Side-chain preferences of a nanobody against a DUF6723 family protein

A tyrosine stands out on the helical face of the target, a DUF6723 family protein from Burkholderiaceae, offering both an aromatic ring and a hydrogen-bonding hydroxyl. Nonpolar side chains and a glutamate share this face, and charged residues lie on neighbouring loops and strands. All structures and binding outcomes described here are predictions from modelled interfaces, and none has been measured.

The target sequence is MASPKGTRADYQVTVSTQKTPRGYVAKLKVIRLVDRRTIYPFFGGKAMPSFVDWEQARTFGFEYGWPLVDGDIAVPEP

The starting nanobody is QVQLQESGGGLVQPGGSLRLSCAASGRTFGIITMSWFRQAPGKEREFVATAIWSSGSTFYADSVQGRFTVSRDNAKNTVYLQMNSLKPEDTAVYYCAIAAIVGPRELVDYWGQGTQVTVSS

Predicted starting complex, target first:
Amino acid sequence: MASPKGTRADYQVTVSTQKTPRGYVAKLKVIRLVDRRTIYPFFGGKAMPSFVDWEQARTFGFEYGWPLVDGDIAVPEP
Amino acid sequence: QVQLQESGGGLVQPGGSLRLSCAASGRTFGIITMSWFRQAPGKEREFVATAIWSSGSTFYADSVQGRFTVSRDNAKNTVYLQMNSLKPEDTAVYYCAIAAIVGPRELVDYWGQGTQVTVSS
């Protein structure tokens, strides 16, 4: 096989935080760059942690997002 | 089709300790997080702690930071919540939750049935 498997470099994980009454919540977007397909977010409710410290929320967002990239590498979205 | 089995709840005095367990069975790949939430009577369900499955990184609500520890056993597909220095304010039903990728662009939250923790003199 001449072409390598997809890698994390083929994706963009963008994280920001939103202040809510319960604290900061990560807001993230995961894009596959070759075709600009949105890998995250999905429809449906997602239980997300909230934090007093916005840096913890941001760190969580990246830790949540990169496994989504790894999943798409393994079984790519058509 | 992940089934969650919670255990370890009970009655304990203030300052005491409990260890909750949540075993996941069935389809156990695609897991992103394993988490604990709790709900006290008359209150909304709130976040307690979470572990990122792949890295083992942990995150805590401020109200439990330093008192509770979440950990995992990947071989048993089990997450634990060690609860120390318990306070009456920790009284709640504790729920285990998993966020998992189950198909293309499809993320599902699975929830356990809950286990009661009561902290009372």

Numbering is sequential along each chain and follows no antibody scheme. Substitutions always belong to the binder. Each variant is made from the working design, the best so far, and is discarded unless predicted to improve on it.

The first variant is I52V/F59I/E106T. In CDR2, I52 lies against target F60 and E63, and F59 covers target F51, T59, F60 and E63, while E106 in CDR3 grazes target F42. After these substitutions, the binder is predicted to hold the target far more loosely. No reliable complex emerges. Smaller CDR2 side chains may leave the surface around target F60 poorly covered, though the three effects cannot be separated.

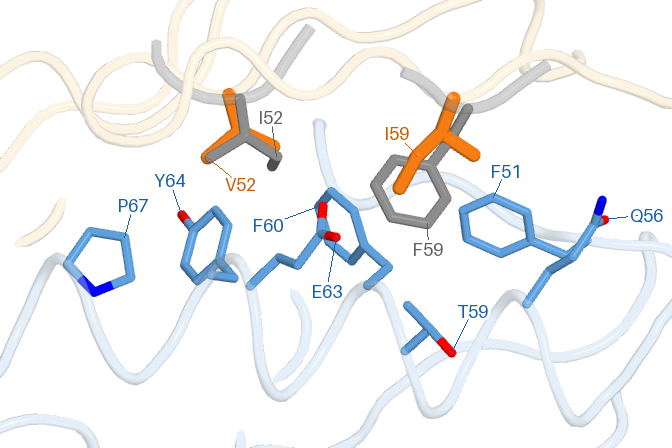
F59I and I52V near target F51, F60 and E63, with old side chains in gray, new ones in orange and target residues in blue. Dashes in these pictures mark polar contacts in a single prediction; the text goes by what most predictions agree on, which may be fewer bonds.

I32E/F59L/D109K alters F59 together with I32 in CDR1, which rests on target Y64, P67 and L68, and D109 in CDR3, which brushes target G45, K46 and A47. Predicted affinity falls steeply, and the binder's placement becomes uncertain. A carboxylate on a nonpolar patch, a lost ring and a lysine near target K46 are all plausible costs.

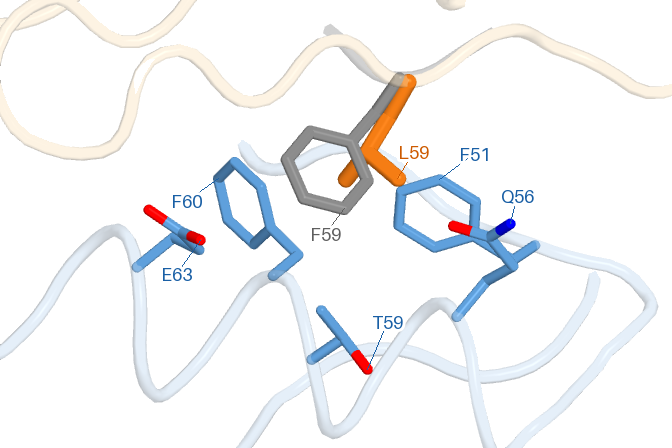
F59L, laid onto the earlier design's pose, with target F51, T59, F60 and E63.

D109Y changes only the aspartate at the edge of target G45 to A47. This form is expected to grip the target much less tightly, and it has no dependable pose. The slight original contacts do not explain so large an effect.

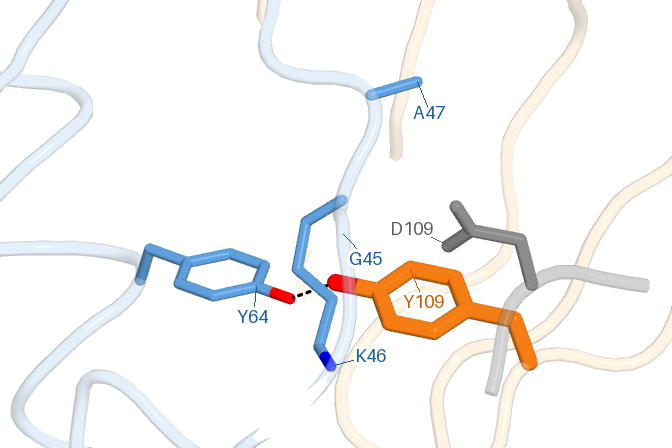
D109Y beside target G45, K46 and A47.

S57H replaces a CDR2 serine that hydrogen-bonds to target E63. Computed affinity holds about steady. Histidine keeps the bond and also leans against the glutamate, suggesting that either donor serves. The working design retains serine.

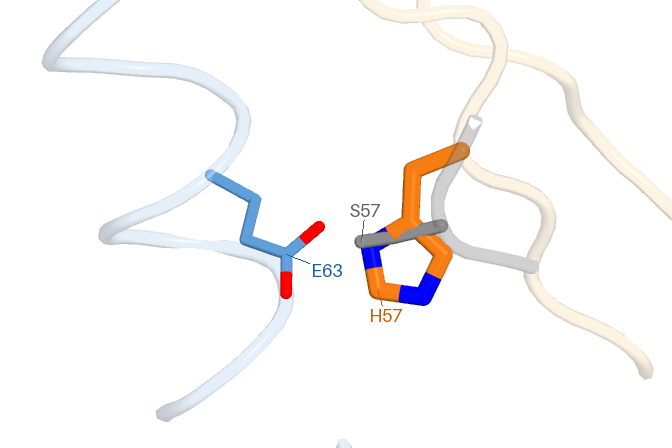
S57H with target E63.

In T33Y/I52L/L107K, the substitution of I52 is joined by those of T33 in CDR1, which touches target F60 and Y64, and L107 in CDR3, which touches target F42. The modelled binder holds on far more loosely and finds no clear position. Crowding at 33, altered branching at 52 or charge at 107 could each be responsible.

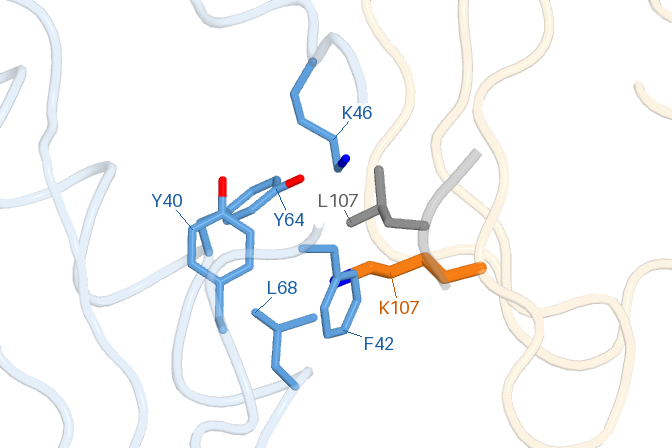
L107K, laid onto the earlier design's pose, near target F42, K46 and Y64.

T50L/F59G/R105A alters F59, the CDR2 residue T50 against target F60, and R105 in CDR3. This arginine touches target F42 and forms a salt bridge and backbone hydrogen bond with E77, although it lies near the like charge of R37. Predicted affinity drops sharply, with no trustworthy complex. Removing both a ring and a salt bridge is probably costly, but neither loss is isolated.

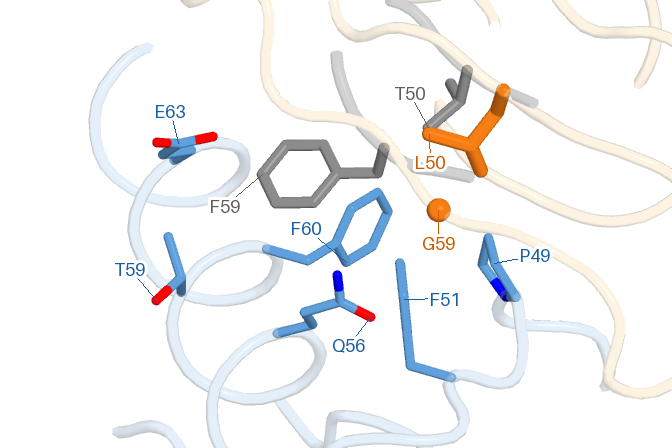
F59G and T50L near target P49, F51 and F60.

A99W replaces a CDR3 alanine that only just reaches target Y64. This form is predicted to grip much less tightly. Its pose is unresolved, possibly because the indole is too large for the space beside the tyrosine.

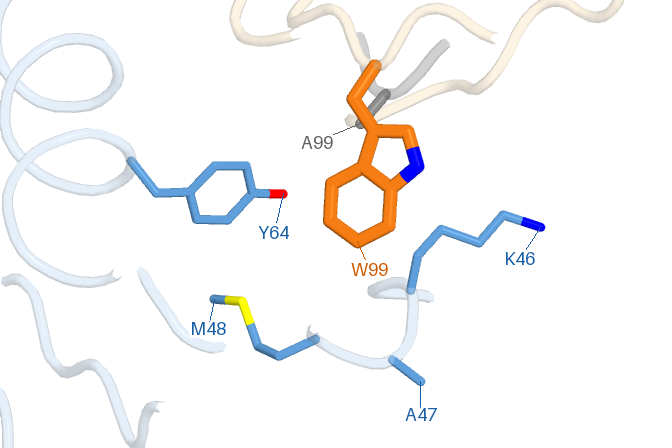
A99W with target K46, A47, M48 and Y64.

F59P substitutes only the phenylalanine spanning target F51, T59, F60 and E63. Computed affinity declines greatly, and no convincing complex forms. The ring appears important, although proline may also distort the binder's backbone.

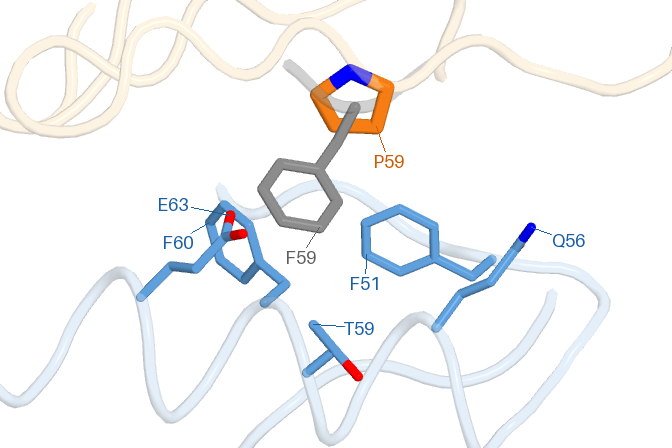
F59P with target F51, T59, F60 and E63.

A99D returns to the alanine at the margin of target Y64. After this substitution, the binder is predicted to hold on more tightly. Aspartate accepts a hydrogen bond from the tyrosine, suggesting that a compact polar group suits this space. A99D enters the working design.

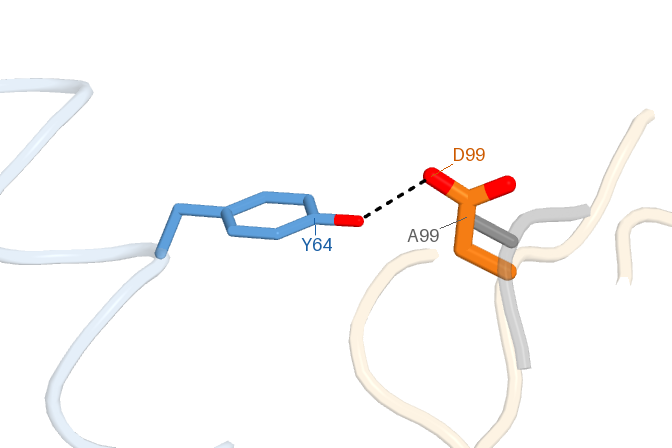
A99D with target Y64.

I52F/E106D/V108Y changes the isoleucine against target F60 and E63, plus two CDR3 residues that have no persistent target contact in the working design. Predicted affinity rises substantially. F52 keeps the isoleucine's partners and also reaches target Y64, while binder framework residue D62 gains a hydrogen bond to the backbone of target V52. D106 and Y108 make no lasting contact. Aromatic packing is a plausible explanation, but the CDR3 substitutions could contribute through loop shape. All three are carried forward.

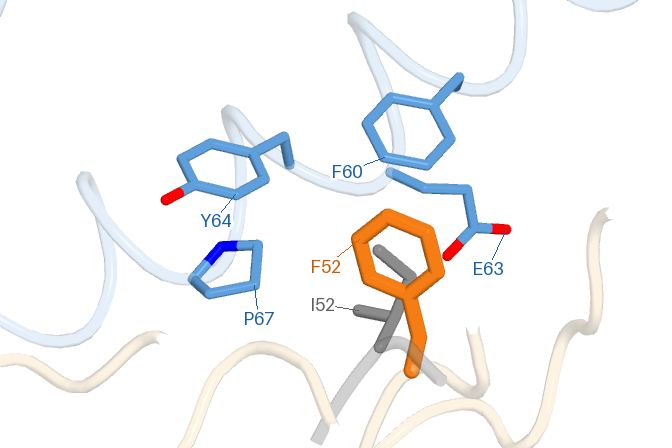
I52F with target F60, E63, Y64 and P67.

I32L replaces the isoleucine now resting on target Y64 and P67 with its isomer. This form is expected to grip much less tightly. Leucine touches the same residues, so the contacts offer no explanation, though branching near the backbone may matter for fit.

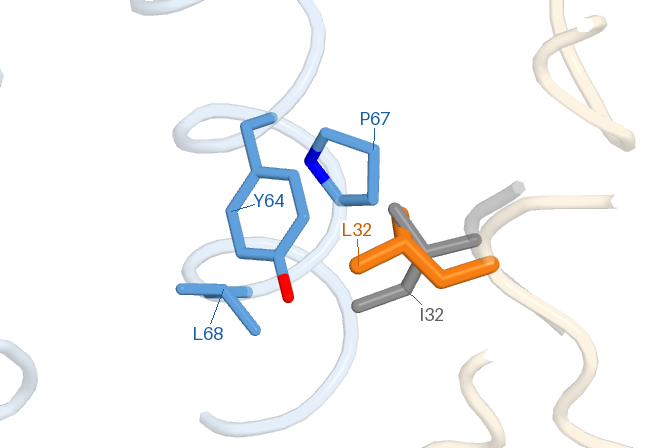
I32L with target Y64, P67 and L68.

F52G removes the ring lying against target F60, E63 and Y64. Modelled affinity declines severely, and the complex is no longer well defined. This supports a role for the side chain at 52, although glycine may also loosen CDR2.

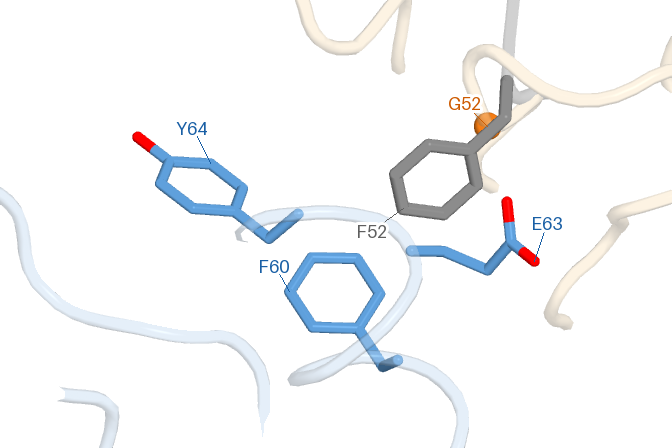
F52G with target F60, E63 and Y64.

P104D replaces a CDR3 proline that sits against target V75. Afterwards, the binder is predicted to hold on more loosely. Aspartate makes no stable contact, and the bond from binder D62 to target V52 disappears, though binder R105 gains a backbone hydrogen bond with target Y40. Proline probably supplies both nonpolar contact and loop rigidity.

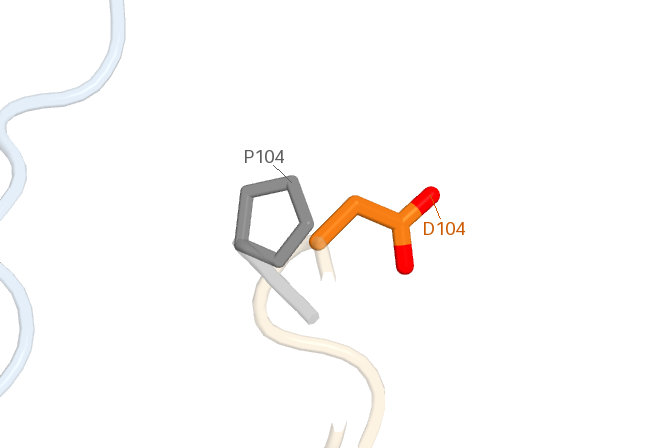
P104D, with the old binder laid onto the new pose and no target residue close enough to draw.

F52Y/S57R/F59W enlarges three CDR2 residues: F52 against target F60, E63 and Y64, S57 bonded to E63, and F59, whose contacts now include target Q56. Computed affinity falls far below that of the working design, and the binding mode is unclear. Together, the larger side chains may overcrowd the helix.

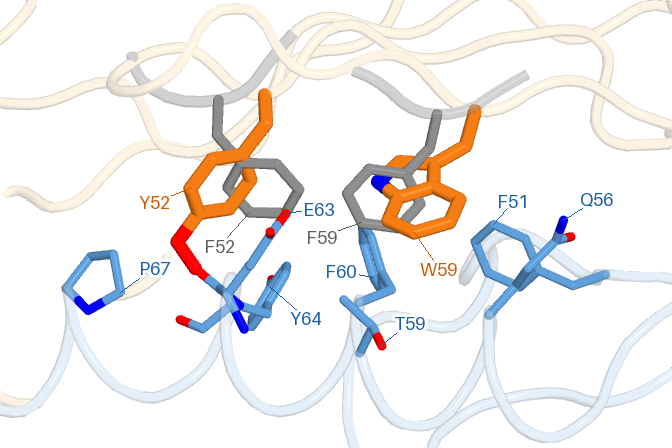
F59W and F52Y near target F51, F60, E63 and Y64.

I101V shortens a CDR3 residue resting on target L68. This form is predicted to grip about as tightly. Valine only skims the leucine, suggesting that close packing here contributes little. Isoleucine is retained.

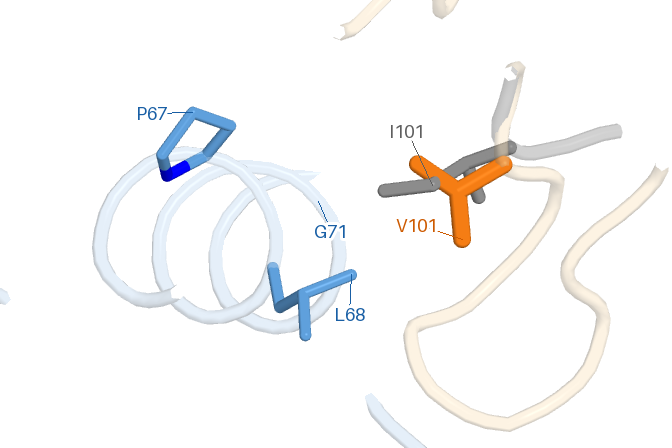
I101V with target P67, L68 and G71.

S55T/F59L/P104R alters S55 in CDR2, which hydrogen-bonds to target E63, along with F59 on the helix and P104 against target V75. Predicted affinity declines greatly. T55 keeps the bond, but L59 loses target T59 and E63 while retaining F51, Q56 and F60. R104 merely brushes target V75, E77 and P78, and binder I32 gains contact with target L68. Poorer packing at 59 and 104 is the likely cost, in unknown proportions.

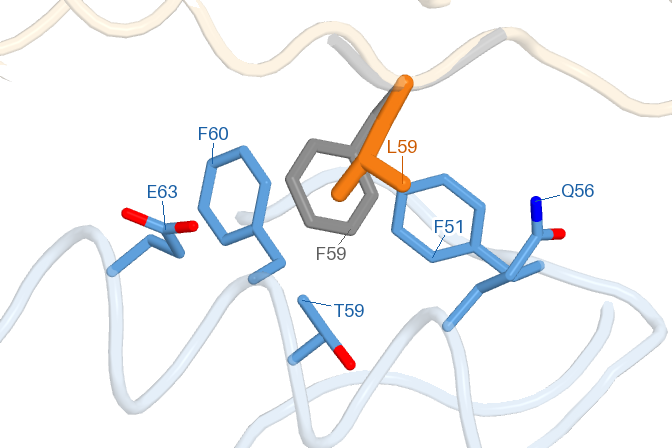
F59L with target F51, Q56, T59, F60 and E63.

D99L replaces the aspartate, which in the working design touches and hydrogen-bonds to target Y64 and also forms a salt bridge with target K46. After this substitution, the modelled binder holds on far more loosely. Leucine still touches the tyrosine but makes neither polar interaction, and binder I32 and T33 both lose contact with it. Given the similar size of the two side chains, the carboxylate appears to be what matters.

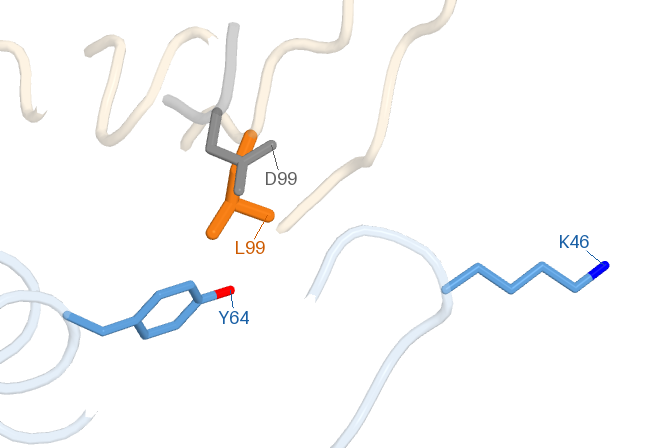
D99L with target K46 and Y64.

The best design overall carries I52F/A99D/E106D/V108Y. It is predicted to bind far better than the starting nanobody, with moderate confidence in its interface.

Its sequence is QVQLQESGGGLVQPGGSLRLSCAASGRTFGIITMSWFRQAPGKEREFVATAFWSSGSTFYADSVQGRFTVSRDNAKNTVYLQMNSLKPEDTAVYYCAIDAIVGPRDLYDYWGQGTQVTVSS

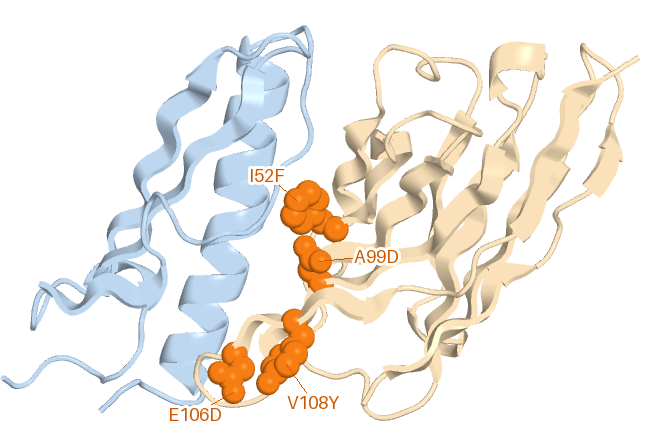
The whole final complex, with the target in pale blue, the binder in pale orange and side chains that differ from the start as orange spheres.

The predictions favor a binder built around target F60, E63 and Y64. They prefer aspartate at binder position 99, pairing with target Y64 and K46, and phenylalanine at 52 and 59 to cover the helix and nearby target F51. The evidence for those rings is less direct, since F52 arrives together with D106 and Y108, and F59 is tested alone only against proline. Isoleucine is favored at 32, against target Y64 and P67, and proline at 104, against target V75. Hydrogen-bond donors at 55 and 57 suit target E63, with histidine tolerated at 57, as is valine at 101. Salt bridges from binder E44 to target R22 and binder R105 to target E77 persist, though neither is tested alone. The predictions disfavor large nonpolar residues at 99, glycine at 52, proline at 59, leucine at 32, aspartate at 104, tyrosine at 109, and enlarging several CDR2 side chains at once.